# Designing a minibinder for a Chloroflexota histidine phosphatase family protein

The target is a histidine phosphatase family protein from Chloroflexota.

Target sequence: MQTRLTLVRHGQTEWNATGKWQGHAAVPLDDVGHMQAQALAQHLTTWNIHRMYCSDLSRCIQTAQYIKEALELDFIIDNRLREIDVGEWQGLTEQEVRAWDAERFAQVMANPFNVRRPGGESFNDHSARVSPAIIEYVKNHQGEHLLVVTHGGTIHAIVRGVLRMEVPADKRQIPNTSLTDIIFDADKNEWRLVSAGLIPHLELTEMILPTRVANPELK

Starting binder sequence: SKEFEETYKKMPPELQELYIFFKEFLLKKYGDLAVEFAEKRLMEMNPEEQEEFMKKILGEEYEEFKRR

Predicted starting complex, target first:
């Protein structure tokens, strides 16, 4: 019996557009993010989604609300799905952190799995927080298709902590509202990454949307 | 939108027909916010630019419009 999870990165925020670390900040969707979330919701109307879970941060809730309305499917809020806590780097660009906090930035970049962002989390802290949630979801919803509305860093943390893999290098940048599919096969007790970072609902609107900025939370 | 209404009225009849087809395509596939974004772009364009913009977004669907 297979349980499928589709991991969704929330829609664009002003801080995504300007390359700022968001972490646990309550930054809402911008106008592009709202359009992305609506387009995603329209695409998902042909899918058979049984359950939806959502990070408690406002950008995820706003994204999930479009899906809730289009599919008539409620969502369960779970704060374990939050983005990596970036601590003192919240609201700063990489350039600002390099200028202000160069030594600690270098320490984190040298060992991001064990060294915490100042006042925040390491990659290992993040995976340890989110992995139990994913395992609980598949245990409680065997044979179902689950939607998980979360963050770019959290999708990486899930793939690392639950699947014990890395997202393929050519898919490392997980676009806003993208779809990443993972499957748990209960008969084999195995996880599989099916696809990462797909945006079928945005293929024609790229001419309308601004160019995406690299996600700083992946560092 | 109200702001787009003047732009639409200024379009030649054939371009107005293309816009109606284009709007229906966007609504069905992406939703009304995509229409709002496209209308803002169209308001900044002359008729030749408007036609090229809509044709490019429609892609293969433009051939369906031409058959009508």
């Amino acid at each position: 019996m297979q349980t499928r999870l589709t991991l969704v990165r929330h829609g664009q925020t002003e801080w995504n557009a300007t390359g700022k670390w968001q972490g646990h900040a309550a930054v809402p969707l911008d106008d592009v993010g709202h359009m992305q979330a609506q387009a995603l919701a329209q695409h998902l109307t042909t899918w058979n989604i049984h359950r939806m879970y959502c990070s408690d941060l406002s950008r995820c809730i706003q994204t999930a609300q479009y899906i809730k309305e289009a599919l008539e499917l409620d969502f369960i809020i779970d704060n374990r799905l939050r983005e990596i806590d970036v601590g003192e780097w919240q609201g700063l660009t990489e350039q600002e952190v390099r200028a202000w906090d160069a030594e600690r930035f270098a320490q984190v970049m040298a060992n991001p799995f064990n060294v915490r962002r100042p006042g925040g989390e390491s990659f290992n802290d993040h995976s340890a927080r989110v992995s139990p949630a994913i395992i609980e979801y598949v245990k409680n919803h065997q044979g179902e298709h689950l939607l998980v509305v979360t963050h770019g860093g959290t999708i990486h943390a899930i793939v690392r902590g639950v699947l014990r893999m890395e997202v393929p290098a050519d898919k490392r940048q997980i676009p806003n509202t993208s779809l990443t599919d993972i499957i748990f096969d209960a008969d084999k007790n195995e996880w599989r990454l099916v696809s990462a970072g797909l945006i079928p609902h945005l293929e024609l609107t790229e001419m309308i949307l601004p160019t995406r900025v690299a996600n700083p939370e992946l560092k | 939108s109200k702001e787009f209404e003047e732009t639409y009225k200024k379009m030649p009849p054939e371009l107005q027909e293309l816009y109606i087809f284009f709007k229906e395509f966007l609504l069905k596939k992406y939703g009304d916010l995509a229409v709002e974004f496209a209308e803002k772009r169209l308001m900044e364009m002359n008729p030749e630019e408007q036609e090229e913009f809509m044709k490019k977004i429609l892609g293969e669907e433009y051939e369906e419009f031409k058959r009508r």

All structures and effects on binding described here are computed, reflecting how a structure prediction model scores the interface rather than any measurement.

## The end of binder helix 2 and its neighbors

The first design carries Y30D+L33F+K56R, and the modelled interaction gets much weaker. In the starting binder, Y30 rests against target A39, H201 and L204, L33 against target H34, M35 and Q38, and K56 against target M207. The variant has no reliable placement on the target. A charged aspartate is a plausible culprit on the largely nonpolar patch that Y30 covers, but the three effects cannot be separated.

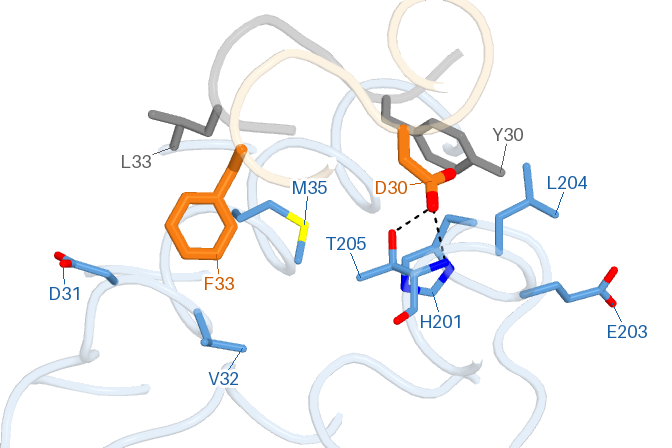
Y30D and L33F near target M35, H201 and L204, with old side chains in gray, new ones in orange and target residues in blue. Here and below, any dashes link polar atoms that lie close in one sampled model; only those that persist from model to model count as bonds in the text.

Y30I+I57V+F65Y, also made from the starting binder, is superior by the score and becomes the working design. I30 keeps target A39 and L204 but gives up H201, while the shorter V57 keeps target I208 and lets go of M207. Position 65 makes no lasting contact with either ring. Nearby, binder K29 trades its salt bridge with target E203 for packing on L204, and binder R41 gains a hydrogen bond to the backbone of target L209. Binder D32 loses its backbone hydrogen bond to target Q38, and binder A34 leaves target M35. Smaller nonpolar side chains may let the helices settle differently, though no single substitution can take the credit.

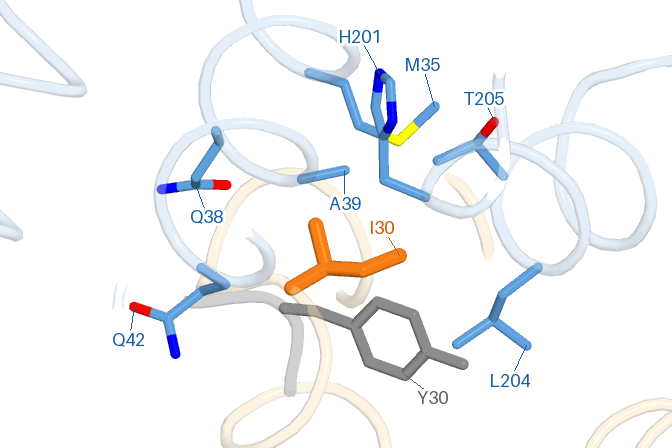
Y30I beside target Q38, A39, H201 and L204.

With I30Q+L33I+V57Y, the modelled interaction weakens sharply and the binder's position becomes uncertain. All three positions pack against the target in the working design. Glutamine brings a polar amide to target A39 and L204, isoleucine branches close to the backbone beside target M35, and tyrosine needs far more room at target I208 than valine does. Any of these could spoil the fit.

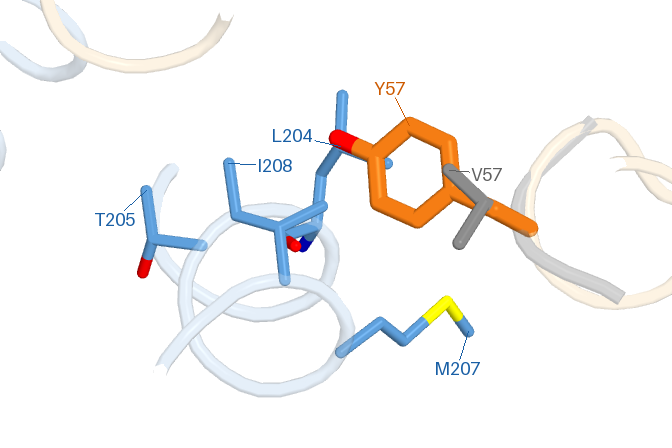
V57Y laid onto the earlier design's pose, near target L204, M207 and I208.

## Along binder helix 3, and farther from the target

D32E+A38K+R41I is far inferior by the score, with no dependable docking. Before the change, binder D32 hydrogen bonds to target Q38, binder A38 sits against target I208, and R41 hydrogen bonds to the backbone of target M207 and L209. Isoleucine's side chain cannot make such bonds, and lysine puts length and charge where a methyl group meets a hydrophobic residue. Both look costly, while the role of the longer acid at 32 is unknown.

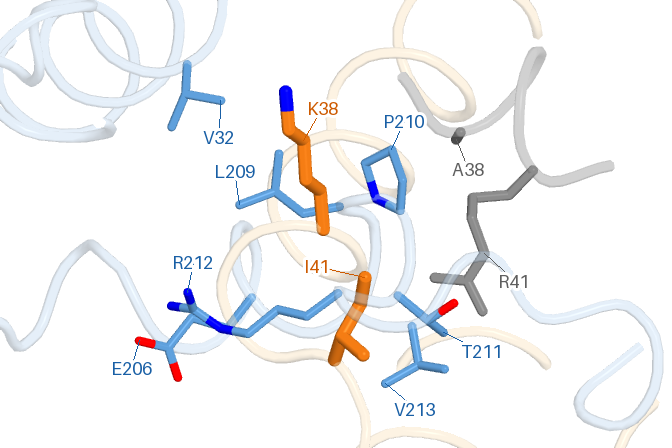
R41I and A38K laid onto the earlier design's pose, near target V32, L209 and P210.

D32S alone makes the modelled interaction weaker. The aspartate hydrogen bonds to target Q38, whereas the serine only grazes it. Serine can form hydrogen bonds too, but in this setting its shorter reach seems to leave it poorly placed.

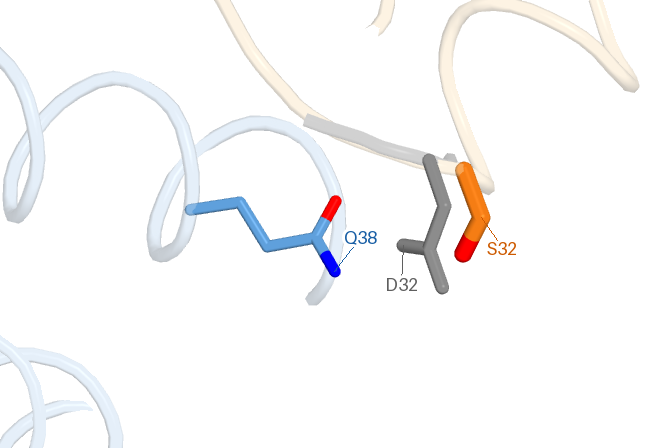
D32S beside target Q38.

K66L leaves the score essentially level, and the working design keeps its lysine. Position 66 lies in binder helix 5, where neither side chain stays in contact with the target, so there is no direct interaction to gain or lose.

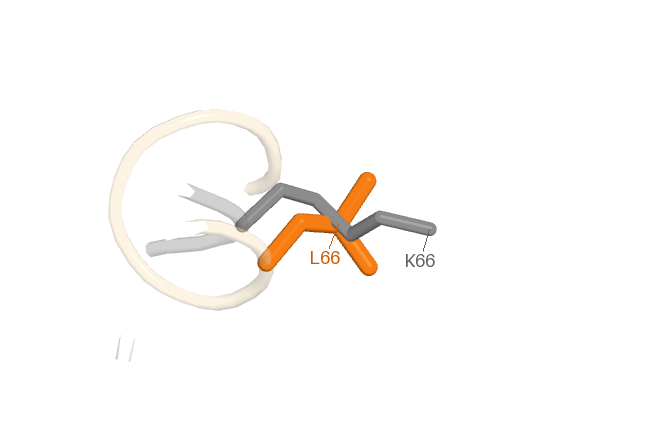
K66L, with no target residue close enough to be drawn.

## Facing the target helix around M35 and Q38

The modelled interaction gets stronger with D32S+L33Y+Q50R, and all three substitutions enter the working design. Y33 keeps the leucine's contacts with target H34, M35 and Q38, including the backbone hydrogen bond to Q38, and its longer ring also reaches target D31. S32 now does hydrogen bond to target Q38, and binder A34 returns to target M35. Position 50, in helix 4, has no sustained target contact before or after.

Since D32S is unfavorable alone, its companions apparently offset it or change its surroundings. The tyrosine is the likelier contributor, although this design does not isolate it.

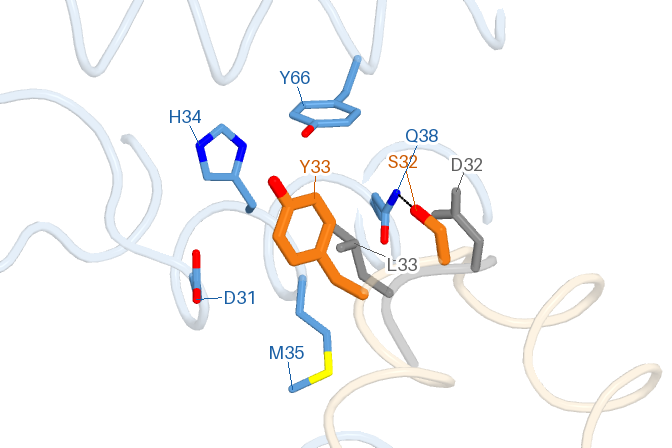
L33Y and D32S beside target D31, H34, M35 and Q38.

S32A+Y33F+F53W is inferior by the score. F33 touches the same target residues as the tyrosine, and W53 packs against target I208 where the phenylalanine only brushed M207. A32, however, has no hydroxyl and loses the hydrogen bond to target Q38. That is the most visible cost, though the missing tyrosine hydroxyl or the bulk of tryptophan could also matter. Added packing does not guarantee a better prediction.

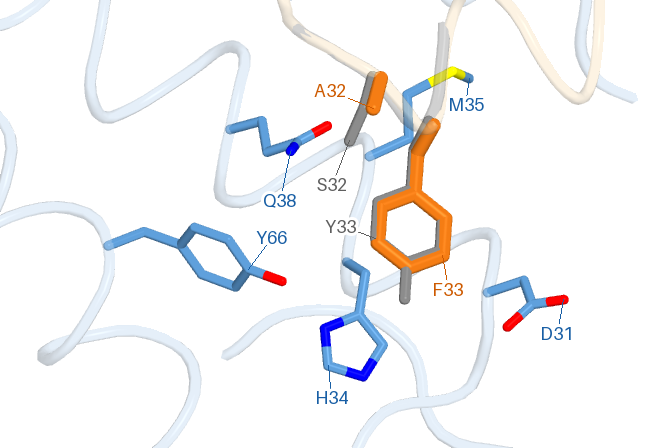
Y33F and S32A beside target D31, H34, M35 and Q38.

Y33N+F37I+R41F greatly weakens the modelled interaction and leaves the complex without a settled arrangement. Binder F37 normally bridges two stretches of the target, touching D31, V32 and M35 on one side and I208 and L209 on the other. Isoleucine probably cannot span that gap as well. Asparagine also removes the broad ring at 33, and F41 cannot reproduce the arginine's hydrogen bond to the backbone of target M207.

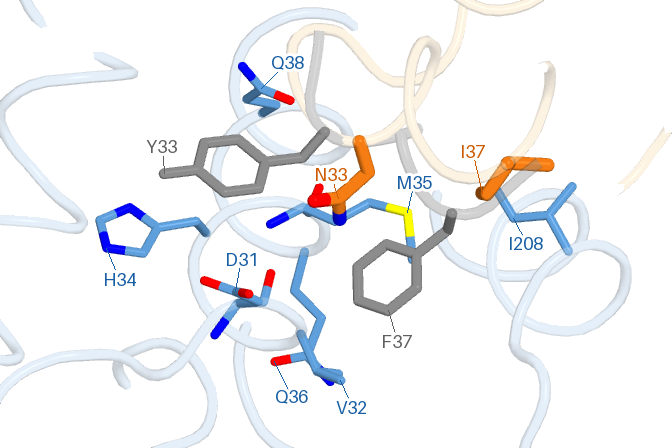
F37I and Y33N laid onto the earlier design's pose, near target V32, H34, M35 and I208.

Y33R+F37R+V57I also scores far below the working design, and the model cannot place it with confidence. Arginine might seem a good partner for target D31, but the two rings it replaces also cover target M35, and F37 meets further hydrophobic residues. Burying two charges there is probably expensive. V57I, beside target L204 and M207, restores a residue the starting binder accommodates, so it is the lesser suspect.

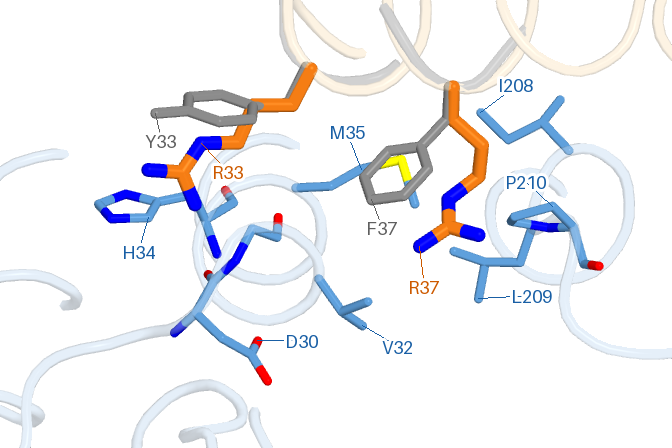
F37R and Y33R laid onto the earlier design's pose, near target D31, M35, I208 and L209.

## Binder helix 5

K66L is tried again on the current working design, and this time it is superior by the score and is kept. Position 66 still makes no lasting contact with the target, so the contacts do not explain the gain. An indirect effect on the binder's fold is possible, as is variation between predictions.

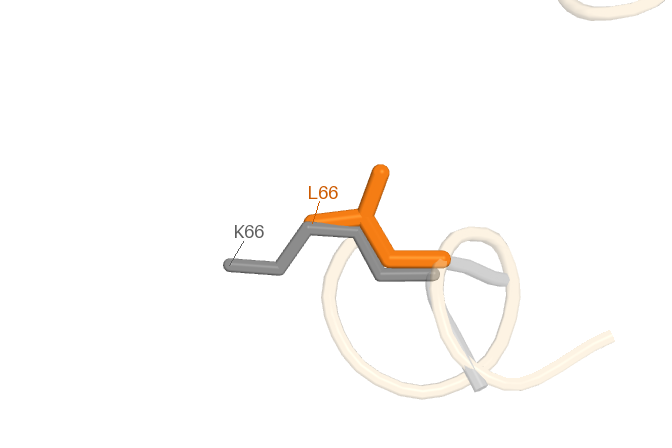
K66L in the binder, with no target residue near enough to show.

## Between target M35 and the L204 to P210 stretch

With Y33L+F37Q+V57A, the modelled interaction gets much weaker. A complex is still predicted, so the changes can be traced. L33 keeps target H34 and Q38 and picks up target Y66, but loses D31 and M35. Q37 holds target M35 and L209 while losing D31, V32 and P210. A57 merely skims target L204 and M207, where valine packs against M207 and I208.

Binder S32 and R41 also lose their hydrogen bonds to the target. Binder L26 gains packing on target I208, and binder K28 a backbone hydrogen bond to target Q42, but these do not compensate. Shrinking three packing residues together seems to shift the whole binder.

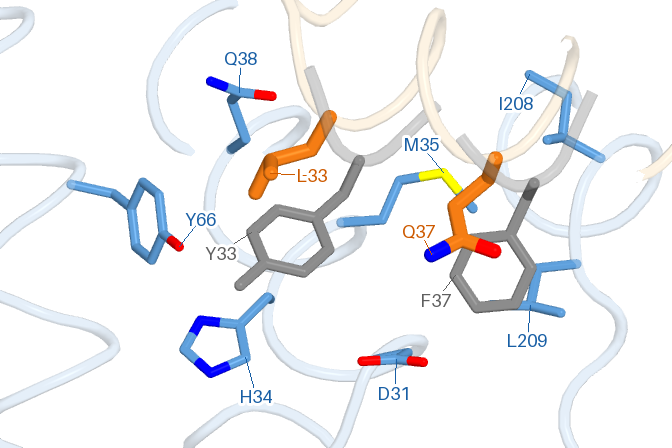
Y33L and F37Q near target D31, H34, M35, Y66 and L209.

R41W on its own is far inferior by the score, and no trustworthy binding position emerges. The arginine hydrogen bonds to the backbone of target L209 and lies against P210. Tryptophan offers plenty of surface for packing, but lacks arginine's flexible reach and multiple hydrogen bond donors. This single substitution shows that position 41 matters, and suggests that I41 and F41 contribute to the earlier losses, since neither supplies that chemistry.

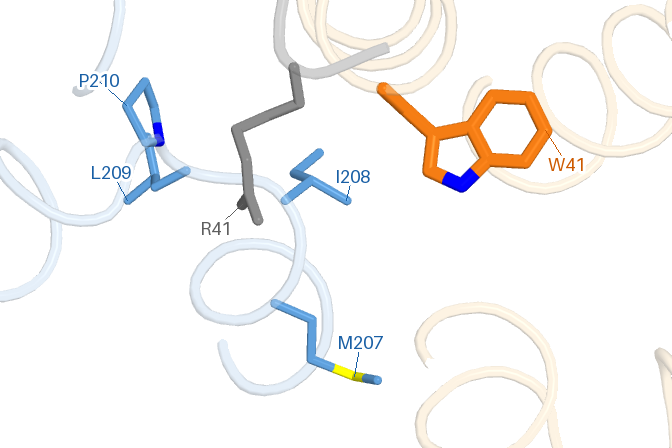
R41W laid onto the earlier design's pose, near target M207, I208, L209 and P210.

The modelled interaction weakens drastically with I30F+Y33W+F53W, and the docking is again unresolved. Binder I30 fits among target Q38, A39, L204 and T205, Y33 lies along the target helix at M35, and F53 meets target I208. Enlarging all three may overfill the interface. Rings are not excluded in themselves, since the starting binder docks with Y30 and an earlier design docks with W53.

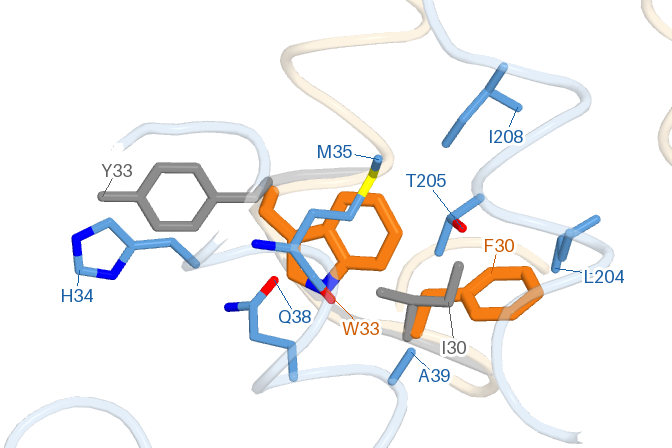
Y33W and I30F laid onto the earlier design's pose, near target H34, M35, A39 and L204.

## The binder's turn between helices 2 and 3

G31N+A34E+K56A is greatly inferior by the score and yields no convincing complex. Binder G31 and K56 only lightly touch target Q38 and M207, respectively, while binder A34 packs against target M35. Glutamate would push a larger, charged group into that close nonpolar contact. Glycine may also help the turn by adopting backbone angles that other residues find harder.

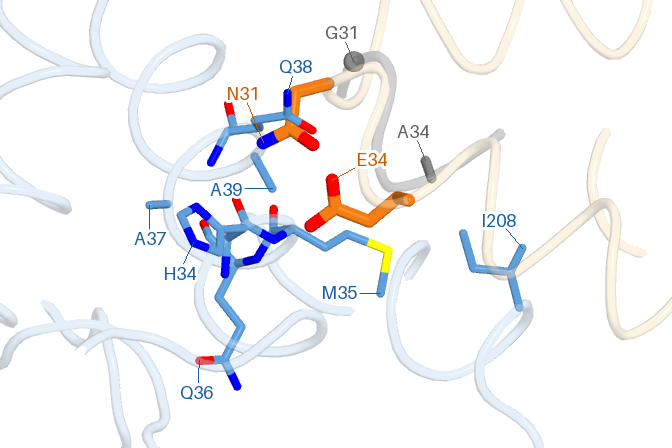
A34E and G31N laid onto the earlier design's pose, near target M35, Q38 and I208.

K28R+G31D+F37L makes the modelled interaction much weaker, with the binder's placement in doubt. K28R preserves the charge at a position that just brushes target Q42. G31D adds a charge to the turn beside target Q38, and F37L removes the ring that covers target D31, V32, M35, L209 and P210. Leucine may be too small despite being hydrophobic, but the loss of glycine could also be responsible.

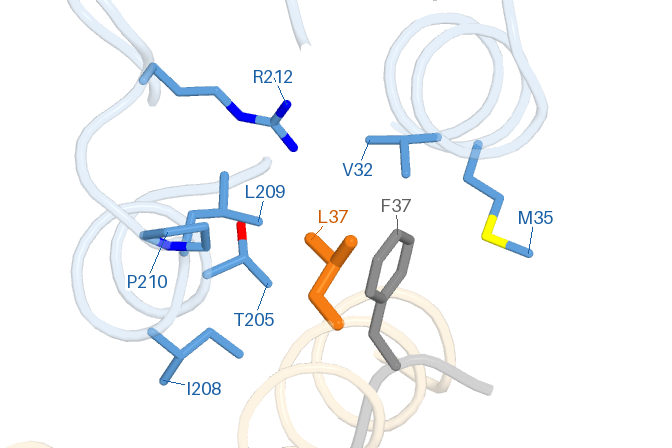
F37L near target V32, M35, L209 and P210.

## The complex as a whole

The best design carries Y30I+D32S+L33Y+Q50R+I57V+F65Y+K66L. It is far superior to the starting binder by the score, and its interface is predicted with confidence.

Final binder sequence: SKEFEETYKKMPPELQELYIFFKEFLLKKIGSYAVEFAEKRLMEMNPEEREEFMKKVLGEEYEEYLRR

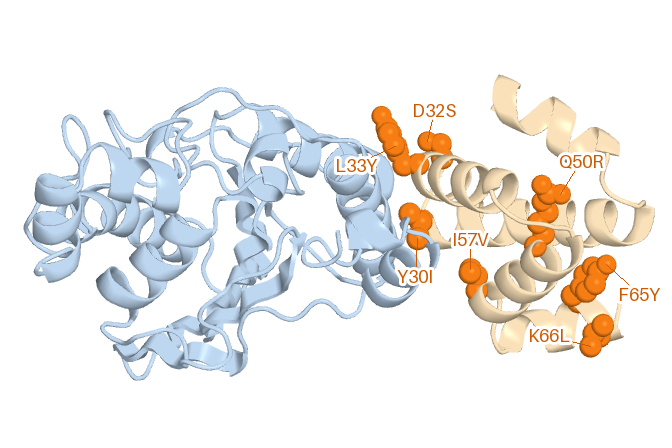
The whole final complex, with the target in pale blue, the binder in pale orange and side chains that differ from the start as orange spheres.

## What the target wants from a binder

The predictions favor a binder that covers both the target helix from D31 to A39 and the largely hydrophobic stretch from L204 to P210. Binder F37 bridges them, and every design replacing it scores far lower, although always alongside other substitutions. Around it, the favored residues are a tyrosine at 33 lying along target H34 and M35, a small alanine at 34, and a medium-sized nonpolar isoleucine at 30 between target A39 and L204. Binder F25, L26 and K29 also cover target L204, F53 meets I208, and V57 meets M207 and I208.

Polar contacts flank this core. The predictions favor a residue at 32 that can hydrogen bond to target Q38, with serine succeeding only in combination, and an arginine at 41 that reaches the backbone of target L209. Binder positions 50, 65 and 66 have no steady target contact, so they say little about the target's preferences.

The changes to avoid, by these predictions, are charged or small polar groups at the packing positions, enlarging or shrinking several of those side chains at once, and a hydrophobic replacement for R41. Keeping the glycine at 31 is also prudent, though its role is never tested alone.